Mutations in a minibinder against stage III sporulation protein D

The target is stage III sporulation protein D, a putative DeoR family transcriptional regulator from Bacillota.

Target sequence: MQDHIRERVLKIAAYLVQHNCTVRQAAIVFRVSKSTVHKDVTERLPRLNEDLAGKVRQVLDQNKAERHLRGGEATRKKYQEKKERRISPPVAE

Starting binder sequence: GNVDIEELKKEAEELQKELEEKGIKADAFVLDKPFYDPDDDGYLEPHLVIDIYMKINGKPIYVNVDFPVDDYAKKIIELIKKIFLN

All structures and effects on binding described here are computed, and none has been tested at the bench.

1. The first variant combines F29→N and G42→N, and is predicted to diminish binding sharply relative to the starting design, which remains the reference. Binder F29, on the first strand, rests against target T36 and K39, while loop residue G42 grazes target R67. The variant cannot be placed reliably on the target. Losing either the aromatic surface or a flexible glycine could be responsible.

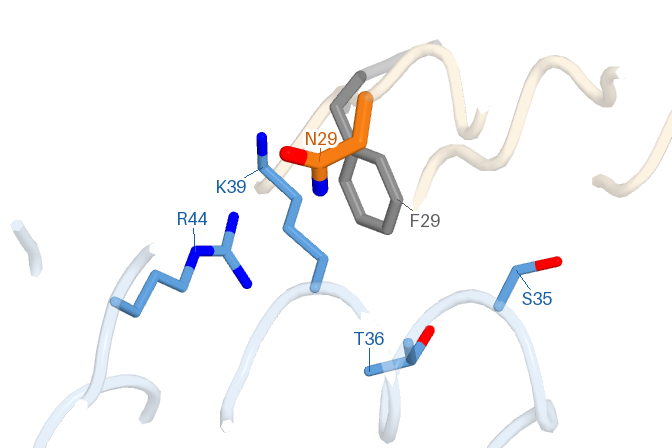
F29→N laid onto the earlier design's pose, with the old side chain in gray, the new one in orange and target S35, T36, K39 and R44 in blue. Throughout, dashed lines are the polar contacts of just the one model drawn; the description keeps to bonds found in a majority of the models.

2. Y36→D, in the binder loop after the first strand, is predicted to boost binding. The tyrosine lies against target K64 and R67, whereas the aspartate forms a salt bridge with K64. A negative charge probably suits this basic patch better than an aromatic ring does. This variant becomes the reference.

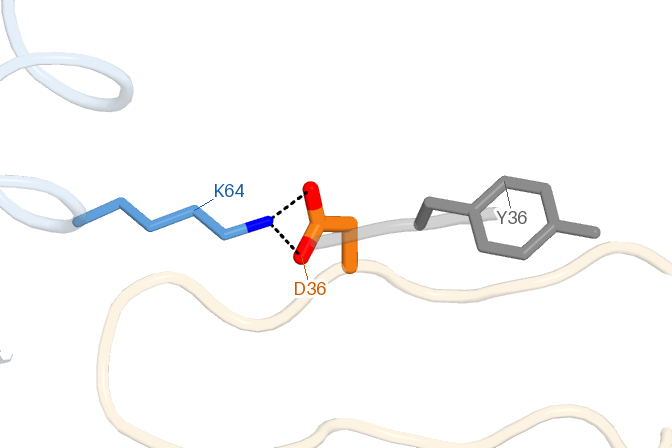
Y36→D beside target K64, with the old binder laid onto the new pose.

3. With D51→L, on the second strand, predicted binding is essentially unchanged. The aspartate contacts target V32 and hydrogen-bonds to T36 and the S33 backbone; leucine only brushes target R8 and V32. Elsewhere, binder Y43 meets target K34, and binder D40 loses its backbone hydrogen bond to target R67. The aspartate's bonds seem dispensable in this setting, but leucine offers no advantage and is not kept.

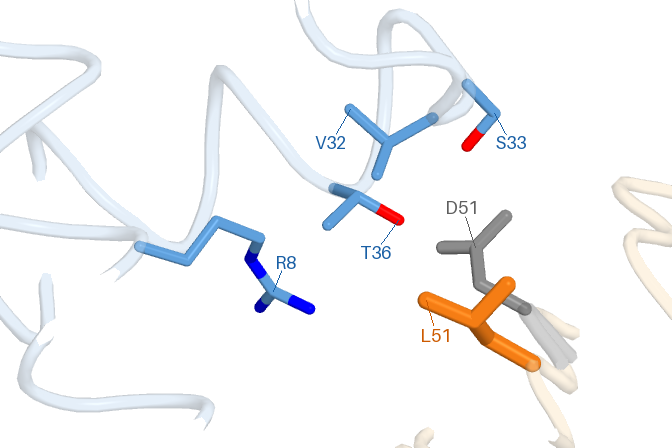
D51→L with target R8, V32, S33 and T36.

4. Y62→W, on the third strand, is expected to leave binding about where it is. Both rings lie against target R31, so the larger indole apparently adds little to a contact that tyrosine already supplies. The reference keeps Y62.

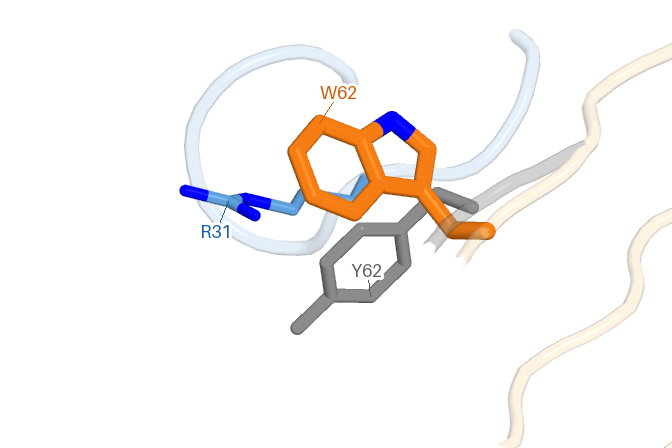
Y62→W next to target R31.

5. In the second helix, Y72→K is predicted to diminish binding. Neither side chain has a steady contact with the target, yet the pose shifts. Binder L31 reaches target H38, while binder D36 and D37 lose their salt bridges to target K64 and K34, respectively. The effect is presumably indirect, perhaps through the binder's own packing or its added positive charge. The mutation is dropped.

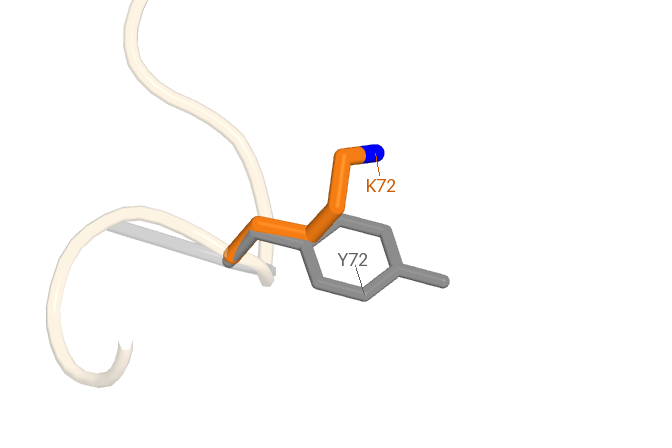
Y72→K, with the old binder laid onto the new pose and no target residue close enough to draw.

6. Together, L31→Q on the first strand and H47→R on the second are predicted to boost binding. Leucine sits against target S35, whereas glutamine just reaches target K39 and E43; position 47 skims target S35 before and after. The binder also shifts, gaining hydrogen bonds from its D51 to target S33 and from its D66 to the target S35 backbone. The benefit may come from this reseating, though neither mutation can be credited alone. Both join D36 in the new reference.

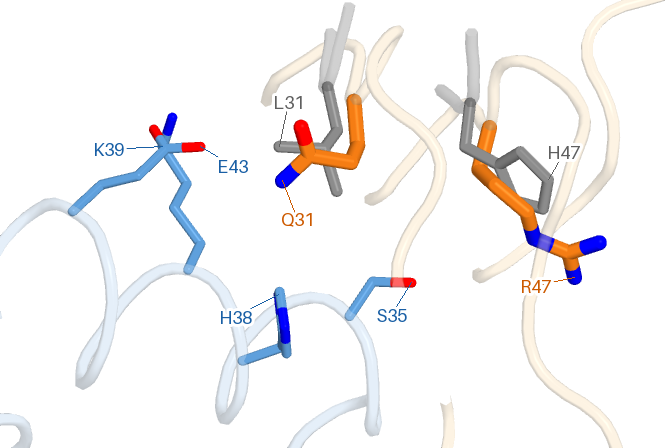
L31→Q and H47→R with target S35, H38, K39 and E43.

7. Pairing E20→N in the first helix with N64→A on the third strand makes little difference to predicted binding. Binder E20 contacts target Q2 and hydrogen-bonds to H4, while asparagine bonds to Q2 instead. At position 64, alanine keeps the contact with target V32 but gives up a hydrogen bond to the R31 backbone. The binder loop also loosens: D36 loses its salt bridge to target R67, its partner in the current reference, and P38 and D39 leave target N63 and R24. Neither mutation is retained.

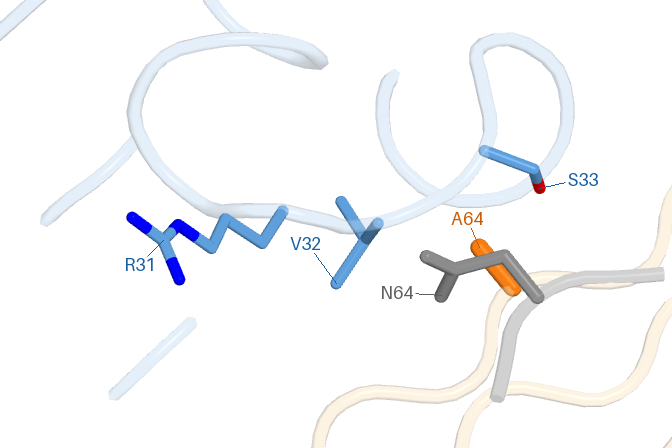
N64→A with target R31, V32 and S33.

8. D37→S in the loop, combined with V49→L on the second strand, is predicted to diminish binding greatly. Serine preserves the backbone hydrogen bond to target R67 but cannot form the salt bridge to target K34. Leucine touches target S35 as valine does, yet the hydrogen bonds that binder D51 and D66 gained in variant 6 disappear. The lost charge, extra bulk beside S35, or both could explain the result. The reference stands.

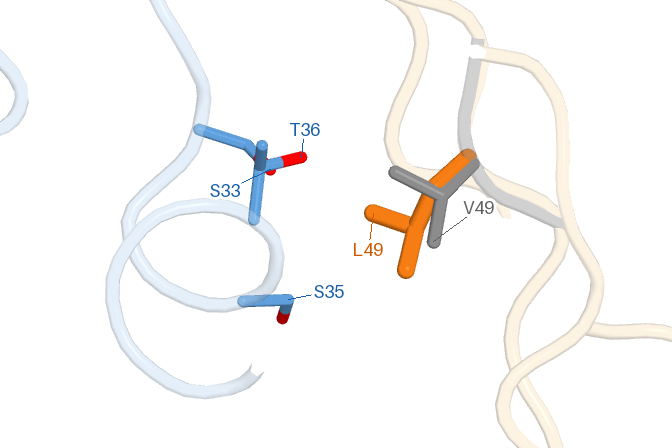
V49→L with target S33, S35 and T36, the old binder laid onto the new pose.

9. Modeled binding holds steady with F67→M, on the third strand, and the mutation is not kept. Neither residue engages the target consistently. As in variant 7, binder D36, P38 and D39 lose contacts with target R67, N63 and R24 at no evident cost, suggesting that these particular interactions contribute little.

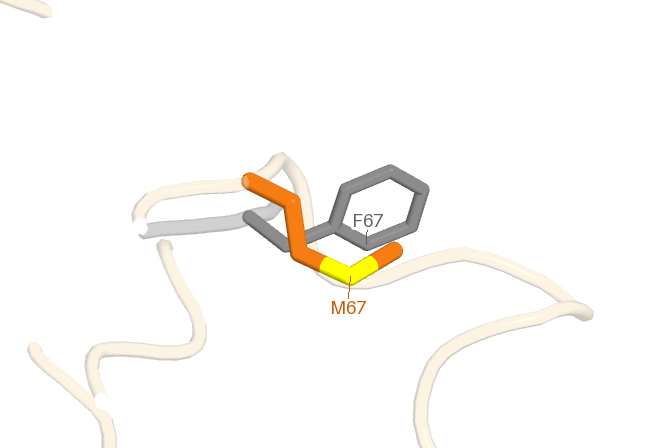
F67→M, with no target residue near enough to be shown.

10. F29→D, on its own, is predicted to diminish binding severely. The ring's contact with target T36 and K39 gives way to a salt bridge with K39. The pose shifts, bringing binder F35 against target K34 and breaking the salt bridge between that lysine and binder D37. A charge pair apparently cannot replace a broad nonpolar surface over the threonine and the lysine's aliphatic stem, a reading that also fits variant 1. F29 stays.

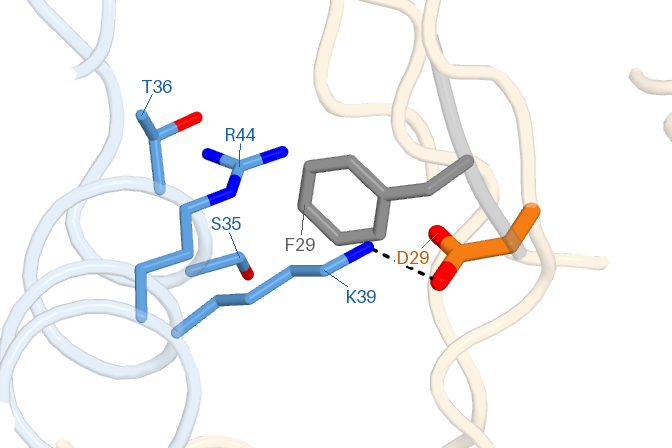
F29→D with target S35, T36, K39 and R44.

11. The combination of Q31→D and P38→D has no appreciable predicted effect on binding. In the loop, proline contacts target N63, while aspartate nestles among target T22, V23, L60 and N63, hydrogen-bonding to N63 and the V23 backbone. Binder D31, however, puts a negative charge near target E43, which glutamine only grazes. The pose shifts, drawing binder D51 and V65 against target S33 and separating binder D39 from target R24. Gains and penalties may cancel, and the reference is unchanged.

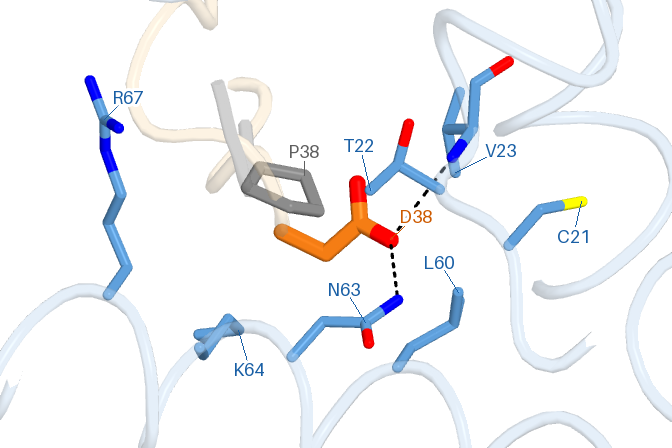
P38→D among target C21, T22, V23, L60, N63, K64 and R67.

12. Lengthening a loop side chain with D36→E is predicted to be neutral for binding. Aspartate pairs with target R67, whereas glutamate finds no steady partner, and binder D37, P38 and D39 lose contacts with target K34, N63 and R24. The benefit in variant 2 may therefore reflect negative charge near a basic region, or removal of the tyrosine, more than any particular salt bridge. D36 is retained.

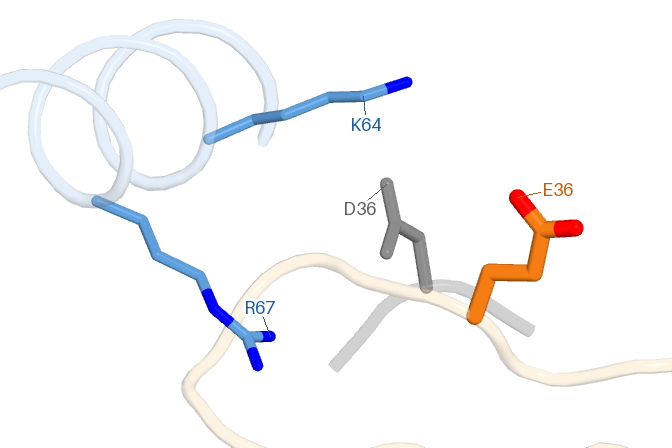
D36→E with target K64 and R67.

13. A variant carrying F35→R and Y62→S is predicted to diminish binding. In the loop, phenylalanine covers target S35 and H38, while arginine keeps only H38. Serine trades the ring's contact with target R31 for a hydrogen bond to its backbone. Binder D39 moves from target R24 to V23, and binder D36 and P38 lose their links to target R67 and N63. Lost aromatic surface is a plausible cause, but the mutations cannot be separated, and both are discarded.

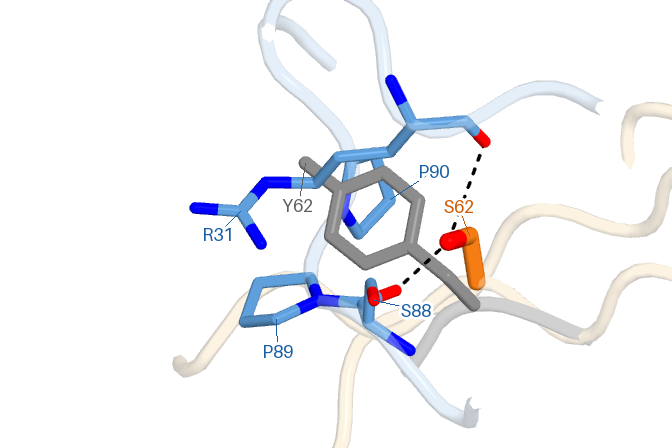
Y62→S with target R31, S88, P89 and P90, the old binder laid onto the new pose.

14. Introducing D36→P along with D51→N is predicted to diminish binding. Proline gives up the salt bridge to target R67 and merely brushes K64. Asparagine still contacts target V32 and bonds to T36, but loses the hydrogen bonds to S33. Binder D66 picks up a bond to that serine, and binder V49 leaves target S35. Since an earlier reference tolerates leucine at 51, suspicion falls on the uncharged, rigid proline, although it is not tested alone. Neither mutation is kept.

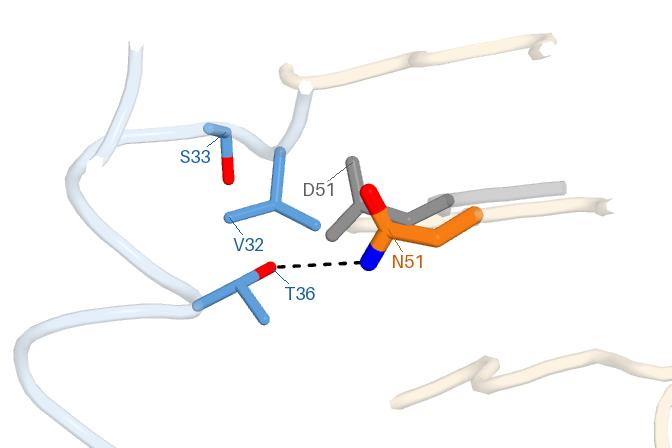
D51→N with target V32, S33 and T36.

15. F35→Y leaves predicted binding much the same. Tyrosine retains the contact with target H38 but not the one with S35, so either aromatic ring seems adequate beside the histidine. The reference keeps phenylalanine.

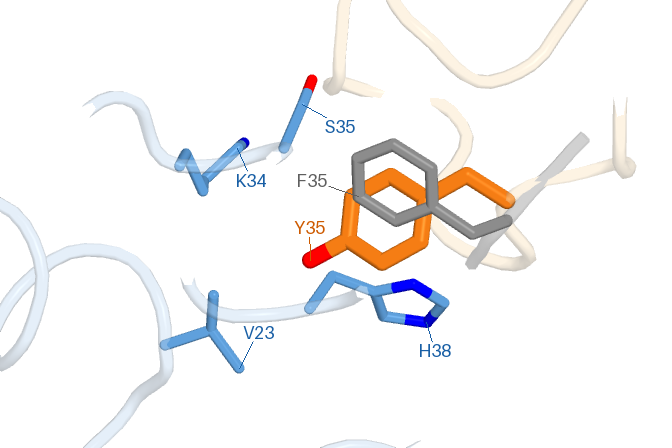
F35→Y with target V23, K34, S35 and H38.

16. On the first strand, A26→L is predicted to diminish binding drastically. Alanine makes a backbone hydrogen bond to target H4; leucine loses it and only skims target Q2. As the pose shifts, binder E20 lets go of target Q2 and H4, and binder K25 moves from H4 to Q2. New contacts from binder Q31 and F35 to target S35 and K34 do not compensate. The larger side chain probably disturbs the fit against the target's N-terminal end, and A26 stays.

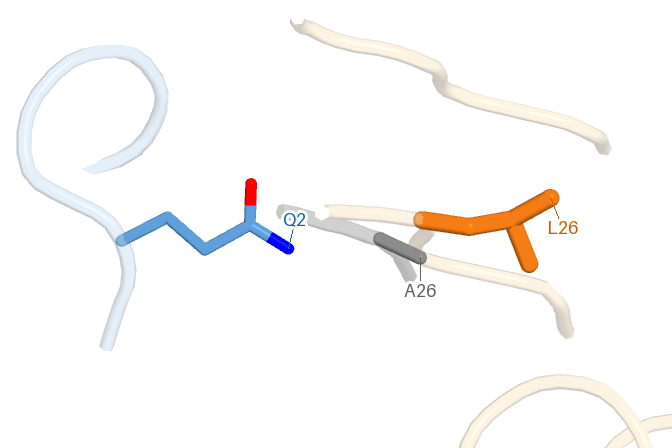
A26→L near target Q2, with the old binder laid onto the new pose.

The best design is variant 6, which carries L31→Q, Y36→D and H47→R. Its modeled interface is confident, and it is predicted to bind far better than the starting design.

Final binder sequence: GNVDIEELKKEAEELQKELEEKGIKADAFVQDKPFDDPDDDGYLEPRLVIDIYMKINGKPIYVNVDFPVDDYAKKIIELIKKIFLN

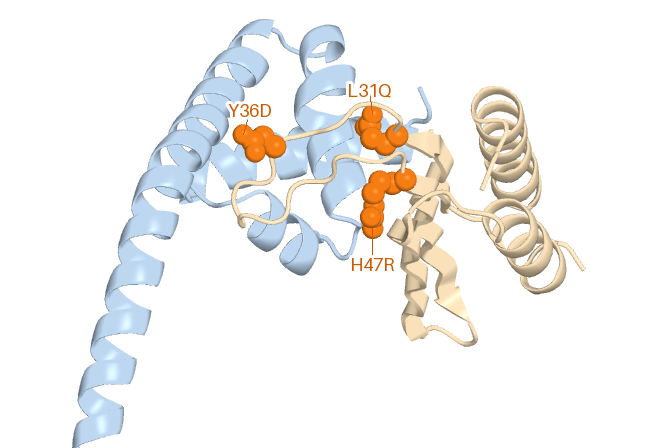
The final complex, with the target in pale blue, the binder in pale orange and the side chains from L31→Q, Y36→D and H47→R as orange spheres.

The predictions favor a binder that sets its strands against the target's N-terminal end and its R31 to K39 stretch. The clearest preferences are an aromatic ring at binder position 29, over target T36 and K39, and a small residue at 26, whose backbone bonds to target H4. Binder D27 pairs with target R8 and R44, and binder D51 and D66 form hydrogen bonds around target S33, S35 and T36, although D27 and D66 are never mutated and D51 appears replaceable. Q31 and R47 are favored as a pair.

In the binder loop, the models prefer an acidic residue at 36, near target K64 and R67. Paired mutations give more tentative support for keeping D37 near target K34, a compact V49 against target S35, and aromatic rings at 35 and 62 against target H38 and R31. The predictions argue against small polar residues at 29, bulk at 26 and lysine at 72, even though that position makes no steady contact with the target.